# Nanobody interface review: a putative phage-related DNA-binding protein

Target, a putative phage-related DNA-binding protein from Burkholderia latens (possibly a single domain of it): MHKHVATLPLNGISRWSQIAPFVGVSRETWRKRYLEGRAPQPIQLTQRCTVWRNEEVHRWLADPLGYRA

Starting nanobody: QVQLVESGGGSVQPGESLRLSCQASGRYSSGMTMAWYRQAPGKQRELVARISPSGRTEYGDSAWGRFTISRDNTRNTVYLQMTSLNVEDTAVYYCNGIVVDYSGPPELVMYWGRGTQVTVSS

Predicted structure:
């Protein structure tokens, strides 16, 4: 029996590699959407570390077309 | 704990229609965001359509007005109605679900079905 399960804490922050399975669109599409305010805004923790709030990813998943930052 | 079972795949000719079904079962499955993805040979898996528990929908670029996702919450089933099929739609179609698991600290949990083959050929 093959079981393919990914998880993401509902609270906290996550990097692109952690949220990508859940959002389902390409990284470029995700960037276009957050630049337009239609996806969660990135948070730059350091020059090399970009993250997103897990709560906002959840909110986006509930209504991707209606989501506004 | 969630199981997703796809059905409705098959072989059709260009221009024809096909309806895929995905029945969900298991803990918390009635509140899932559900989606259809597809993967053609040699290509990356891509989103086709997504539907929230409340019925709000999103469509990937490949659907482009030809596909409709819907759900029947009484049967815990999501559907993909595909019309005007062409050879580029040939792929394995996967059901996907995202649920919040409250058994410990809350977390999003993603589940996949095993897929159903759709083949469009003349």
């Amino acid at each position: 029996m093959h079981k393919h399960v990914a998880t993401l804490p509902l609270n906290g922050i996550s990097r692109w590699s952690q949220i990508a399975p859940f959002v389902g669109v390409s990284r470029e599409t995700w960037r276009k959407r957050y630049l337009e305010g239609r996806a969660p805004q990135p948070i730059q923790l350091t020059q090399r570390c970009t993250v997103w709030r897990n709560e906002e990813v959840h909110r986006w998943l509930a209504d991707p077309l209606g989501y506004r930052a | 704990q969630v199981q997703l079972v796809e059905s409705g795949g098959g072989s059709v000719q260009p221009g024809e229609s096909l309806r895929l079904s995905c029945q969900a079962s298991g803990r918390y499955s009635s509140g899932m965001t559900m989606a259809w993805y597809r993967q053609a040979p040699g290509k990356q898996r891509e989103l086709v359509a997504r539907i929230s528990p409340s019925g709000r929908t999103e469509y990937g670029d490949s659907a482009w007005g030809r596909f409709t996702i819907s759900r029947d919450n009484t049967r815990n089933t999501v559907y993909l109605q595909m019309t005007s099929l062409n050879v580029e739609d040939t792929a394995v179609y996967y059901c996907n679900g995202i649920v919040v698991d409250y058994s410990g600290p809350p977390e999003l949990v993603m589940y996949w079905g095993r897929g159903t083959q759709v083949t469009v050929s003349s």

The site combines a target strand, A6 to P9, with helical surface around P21 to V23, R33 and H58 to L65. In the starting model, the binder's CDR3 runs alongside the strand, with P106, L108 and M110 hydrogen-bonding backbone to backbone with target L10, L8 and A6. From CDR2, binder R50 reaches the backbone of target V23, while R56 and E58 form salt bridges with target D63 and R33.

Residues are numbered sequentially along each chain, without an antibody numbering scheme. None of these nanobodies has been made or assayed, so every structure and binding effect is a prediction. Each round mutates the incumbent, the best design up to that point.

## The strand edge and the helical face

Round 1 checks S52T/E58D/M110L in silico, and it looks like a binding upgrade. Binder L110 keeps methionine's backbone bond to target A6 and its contacts with A6, P21 and F22, using a less flexible side chain. The shorter D58 preserves the salt bridge to target R33 and also meets P64, while T52 only grazes target L61 and A62. Binder R50 gains contact with target W60, and I98 loses L61. The round cannot apportion credit among the mutations, and all three carry forward.

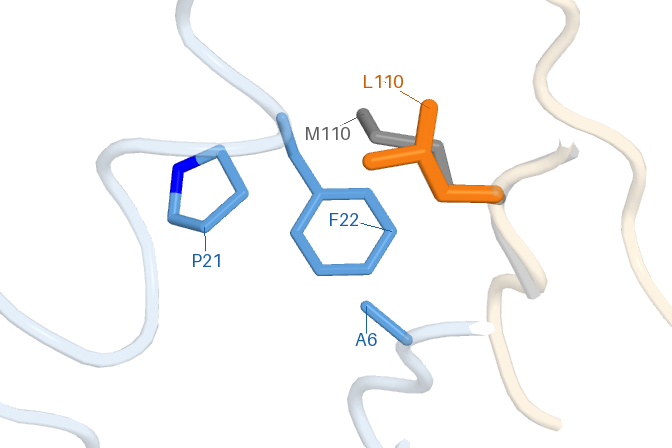
Binder M110L beside target A6, P21 and F22, with the old side chain in gray, the new one in orange and target residues in blue. The close-ups each come from a single predicted structure, whose polar contacts are dashed; some don't hold up in repeat predictions, and the text doesn't count them.

Round 2 evaluates T33N, and the predicted verdict is a gain. The binder's CDR1 threonine has no steady target contact, whereas asparagine hydrogen-bonds to the backbone of target L61, and binder I98 regains its contact with that leucine. An amide suits an exposed backbone group, though the benefit could also come from removing threonine. N33 joins the incumbent.

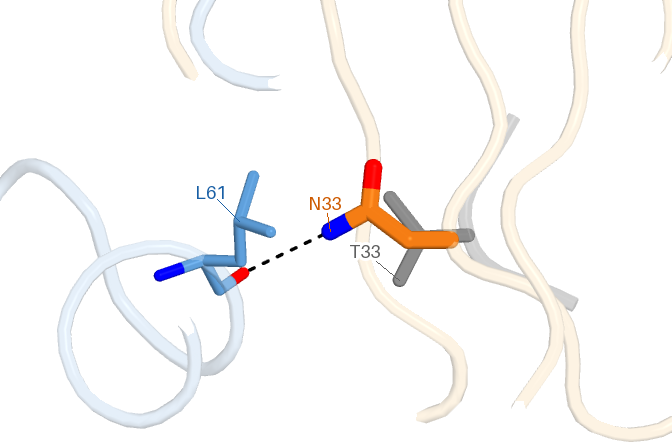
Binder T33N with target L61.

In round 3, E107D/Y111W is predicted to strongly disfavor complex formation relative to the incumbent. Binder E107 lies against target T7 and Y111 brushes H4, but the mutant has no reliable placement on the target. Shortening one side chain and enlarging the other may disturb the CDR3 strand, although neither can be blamed individually.

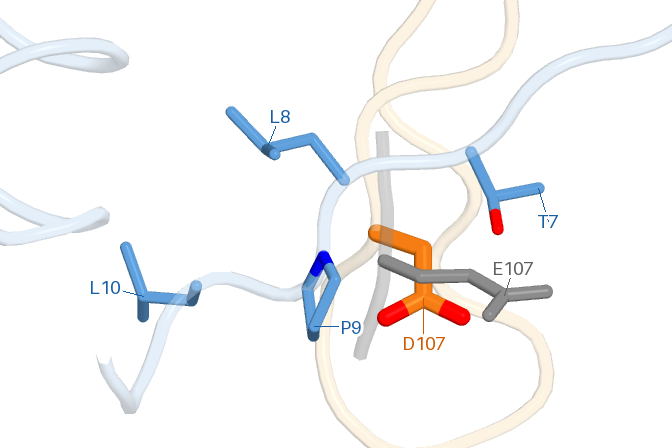
Binder E107D with target T7, L8, P9 and L10.

## CDR1 and CDR2 near target L61 to L65

Round 4 makes R56Q, which seems to hurt predicted binding. Binder R56 rests against target D63. Glutamine hydrogen-bonds to D63 and the L65 backbone and touches L65, while binder T52 and L108 pick up target P64 and L61. However, binder D58 loses target P64 and L65, and Y37 loses G24. The new polar contacts may come at the price of a poorer overall fit, and R56 stays.

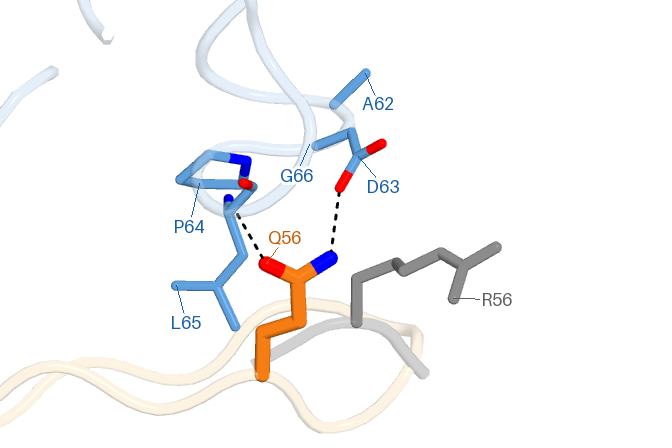
Binder R56Q with target A62 through G66.

Round 5 is N33G, and its computed effect on binding is about neutral. Glycine gives up the hydrogen bond to target L61 and makes no steady contact in its place. That bond therefore seems dispensable, and the gain in round 2 may owe more to losing the branched threonine. The incumbent keeps N33.

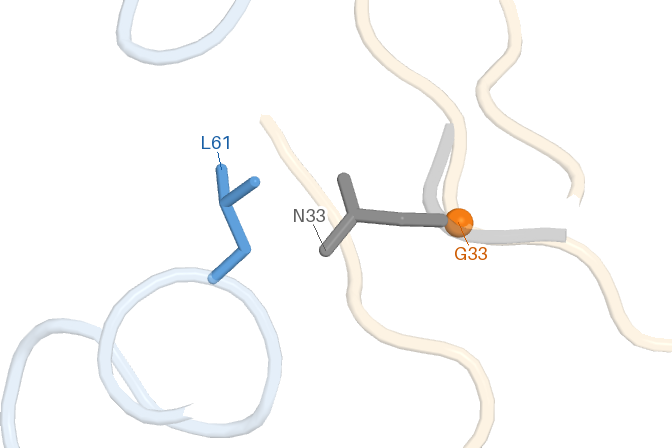
Binder N33G with target L61.

Round 6 models N33G/T52V/E107F, an apparent binding downgrade. The bond from binder position 33 disappears again, V52 presses against target A62 and P64 where threonine only skims the surface, and F107 meets target T7 as glutamate does. Binder D58 loses target P64, and I98 loses L61. Since N33G alone is neutral, suspicion falls on the two hydrophobic replacements or on the combination. None is kept.

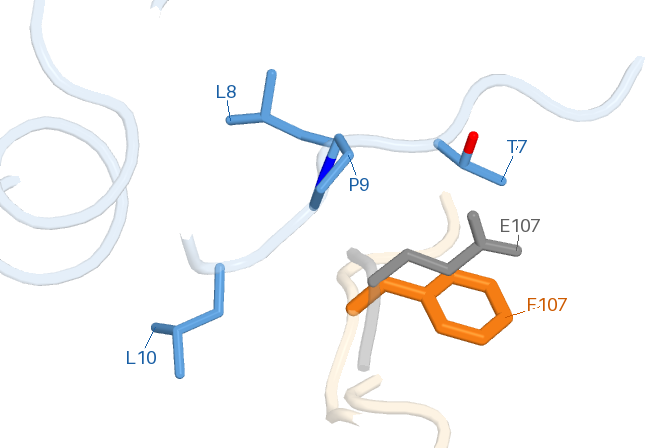
Binder E107F with target T7 through L10.

Round 7 evaluates T52Y, and the predicted verdict is a large loss. Binder T52 lightly touches target L61 through P64. Tyrosine sits against P64, and binder P53, S54 and R56 gain contacts with target A62, D63 and L65. Meanwhile, binder R50 loses its hydrogen bonds to the target F22 and V23 backbone, and Y37 leaves G24. The ring probably shifts the binder, trading well-placed interactions for peripheral ones.

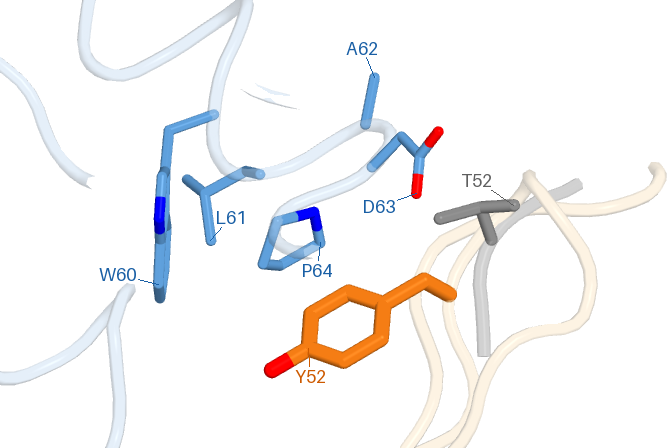
Binder T52Y with target W60 through P64.

## The hydrophobic patch and its borders

In round 8, I98L/L108F is expected to make complex formation much less favorable than for the incumbent. Binder I98 covers target F22 and L61, and L108 nestles among L8, L10, F22 and H58. With both replaced, the model finds no convincing binding arrangement. Both new residues are hydrophobic, so shape or size is the likely problem, but their effects are not separated.

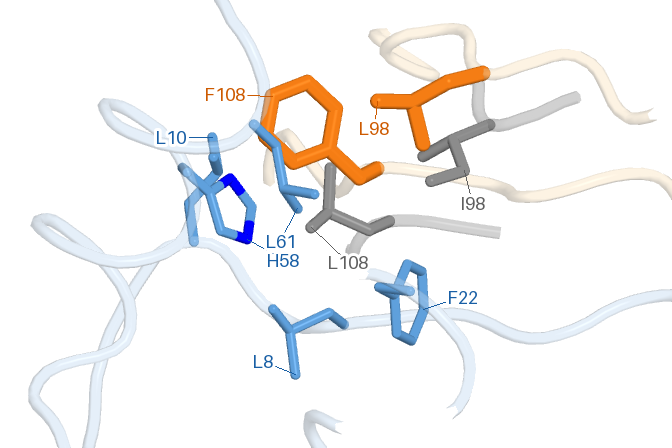
Binder L108F and I98L with target L8, L10, F22, H58 and L61.

Round 9 makes N33L/T57A, which appears to hurt modelled binding badly. Binder L33 replaces the hydrogen bond to target L61 with nonpolar contact, while position 57 only grazes target L65 before and after. As glycine is tolerated at 33, the missing bond is an unlikely cause. Leucine may fit poorly, or alanine may unsettle CDR2, and the contacts do not decide between them.

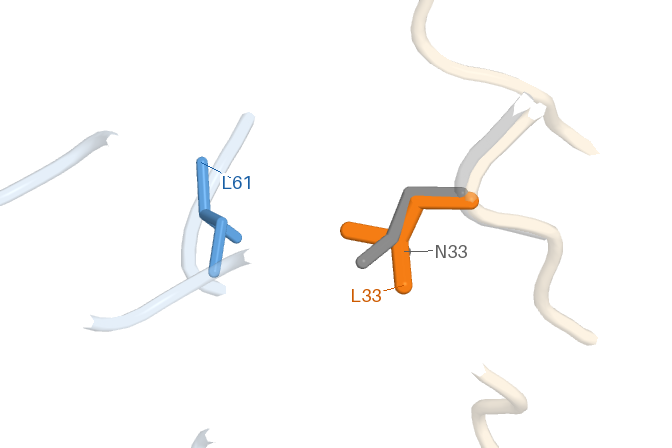
Binder N33L with target L61.

Round 10 is L110V/Y111P, with a strongly unfavorable predicted effect. The incumbent's L110 bonds to the target A6 backbone and covers P21 and F22, and its Y111 brushes H4. The mutant cannot be placed with confidence. Valine has less reach, and proline restricts the backbone and lacks an amide hydrogen, so either could undermine this end of the strand pairing.

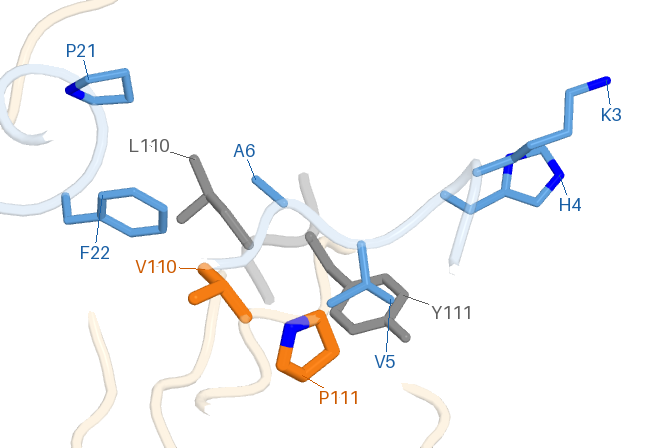
Binder L110V and Y111P with target K3 through A6, P21 and F22.

## Polar contacts at target F22, V23 and R33

Round 11 checks R50S computationally, and it looks like a major binding downgrade. Binder R50 hydrogen-bonds to the backbone of target F22 and V23, and with serine no dependable complex emerges. Arginine's long side chain can deliver donors to carbonyls at the end of a helix, which serine is probably too short to reach. This single mutation supports the reading that losing those bonds matters in round 7.

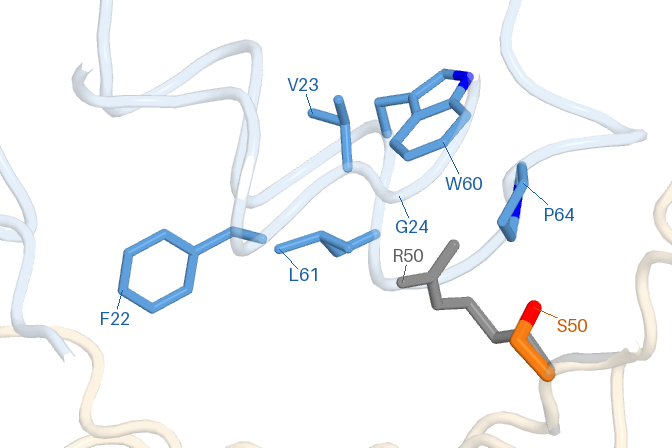
Binder R50S, laid onto the earlier design's pose, with target F22, V23, G24, W60, L61 and P64.

Round 12 evaluates the reversion D58E, and the computed verdict is a loss. Both acids form the salt bridge to target R33, but only aspartate also lies against target P64 and L65. Binder L108 also trades target L10 for L61. With charge unchanged, the shorter side chain appears to give the closer fit, suggesting that E58D contributes to the gain in round 1. D58 stays.

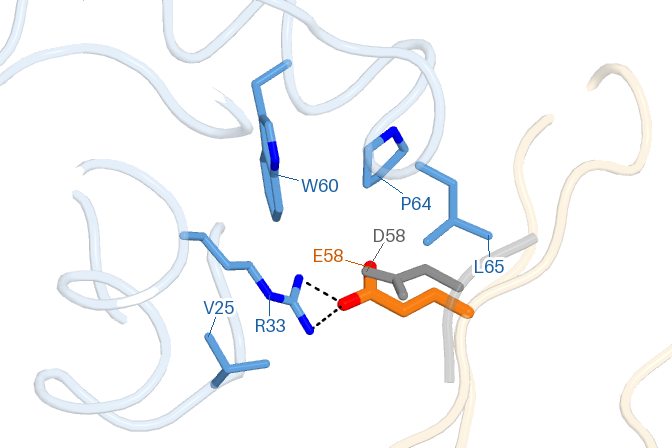
Binder D58E with target V25, R33, W60, P64 and L65.

## CDR3 and the rim of the site

In round 13, G104R/E107S is predicted to favor complex formation relative to the incumbent. Binder position 104 has no steady target contact as either glycine or arginine. S107 exchanges glutamate's contact with target T7 for light touches along T7 to L10. The contacts do not explain the gain, which might reflect loop conformation or a more positive charge. Both mutations carry forward, with neither credited alone.

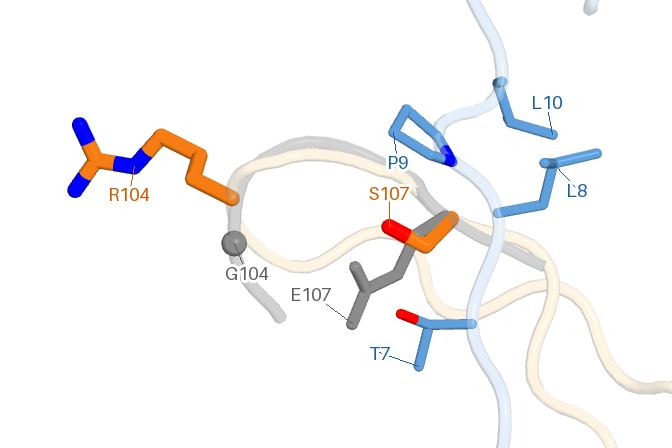
Binder E107S and G104R with target T7 through L10.

Round 14 makes I98Y, which seems to hurt predicted binding severely. Tyrosine contacts target F22 and L61 just as isoleucine does, but binder N33 loses its bond to L61 and D58 loses target P64. The larger ring likely holds neighboring surfaces apart. Together with round 8, this suggests a close fit around isoleucine.

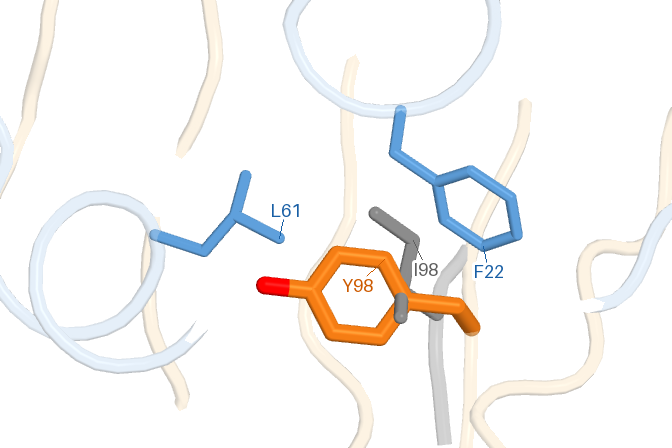
Binder I98Y with target F22 and L61.

Round 15 is R56L, and its modelled effect on binding is roughly neutral. Leucine rests against target D63 as binder R56 does, so a positive charge seems unnecessary here. That also argues against lost charge as the explanation for R56Q. The incumbent retains arginine.

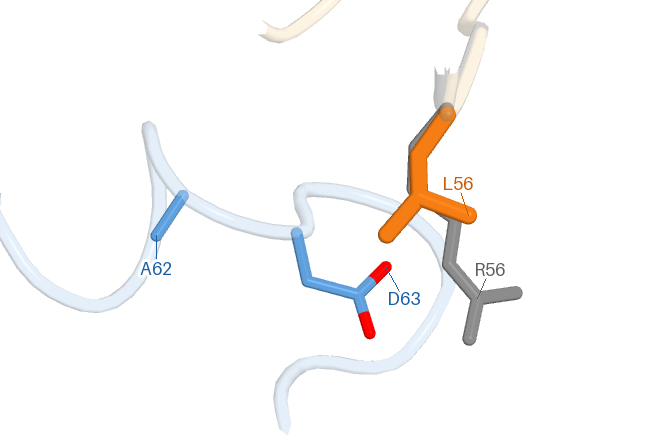
Binder R56L with target A62 and D63.

Round 16 models R56G/D58Y/L108V, which looks like a steep binding downgrade. The mutations remove the binder side chain that meets target D63, the acid that pairs with target R33, and some of the reach into the patch around target L8 and F22. No trustworthy pose results, and the damage cannot be assigned to any one change.

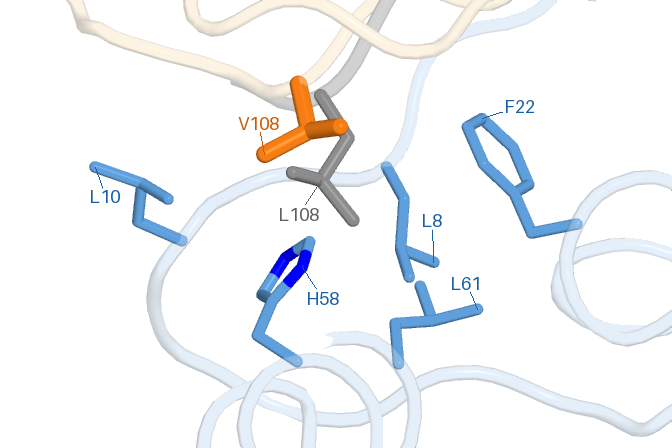
Binder L108V with target L8, L10, F22, H58 and L61.

Round 17 evaluates N33T/S107V, and the predicted verdict is a heavy loss. Binder T33 merely brushes target L61, without the hydrogen bond. V107 makes firmer contact than serine with target T7, L8 and P9, and binder R50 gains W60, yet the added contact does not save the design. Round 2 already marks threonine as the weaker choice at 33, though valine may share the blame.

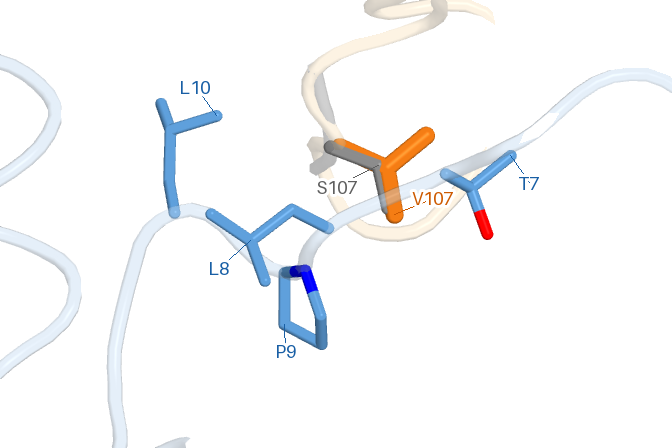
Binder S107V with target T7 through L10.

## The assembled interface

The best design is the incumbent from round 13, carrying T33N/S52T/E58D/G104R/E107S/M110L. It has a confidently modelled interface and is predicted to bind far better than the starting nanobody.

Final sequence: QVQLVESGGGSVQPGESLRLSCQASGRYSSGMNMAWYRQAPGKQRELVARITPSGRTDYGDSAWGRFTISRDNTRNTVYLQMTSLNVEDTAVYYCNGIVVDYSRPPSLVLYWGRGTQVTVSS

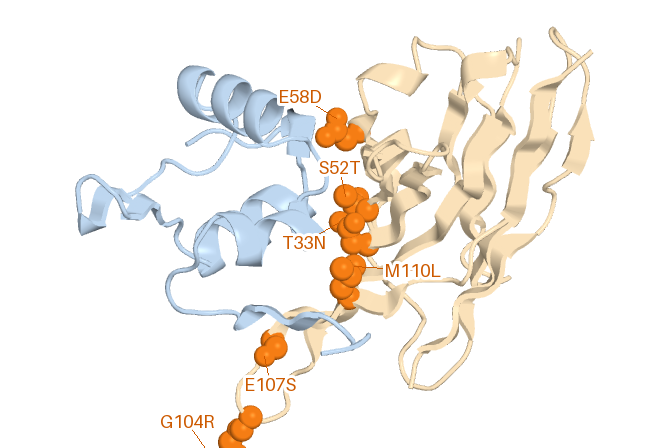
The whole final complex, with the target in pale blue, the binder in pale orange and side chains that differ from the start as orange spheres.

The predictions favor a CDR3 that pairs with the target backbone at A6, L8 and L10 through binder L110, L108 and P106. Medium-sized aliphatic side chains at binder 98, 108 and 110 cover target F22 and its neighbors. Tyrosine at 98 is strongly disfavored, and the combinations that resize 108, shorten 110 or put proline at 111 all fare poorly.

On the helical face, the models favor a long hydrogen-bond donor, binder R50, for the backbone of target F22 and V23, and a short acid, binder D58, for target R33. Binder Y37 and L47 lie against target G24. Binder position 52 does best with a small polar residue such as threonine, and position 33 accepts asparagine or glycine but is poorer with threonine. Position 56 takes arginine or leucine more readily than glutamine. S107 and R104 are supported only as a pair.

The main thing to avoid is bulk or extra contact at the rim that displaces these central interactions. Several mutants touch the target in new places and are still predicted to bind less well.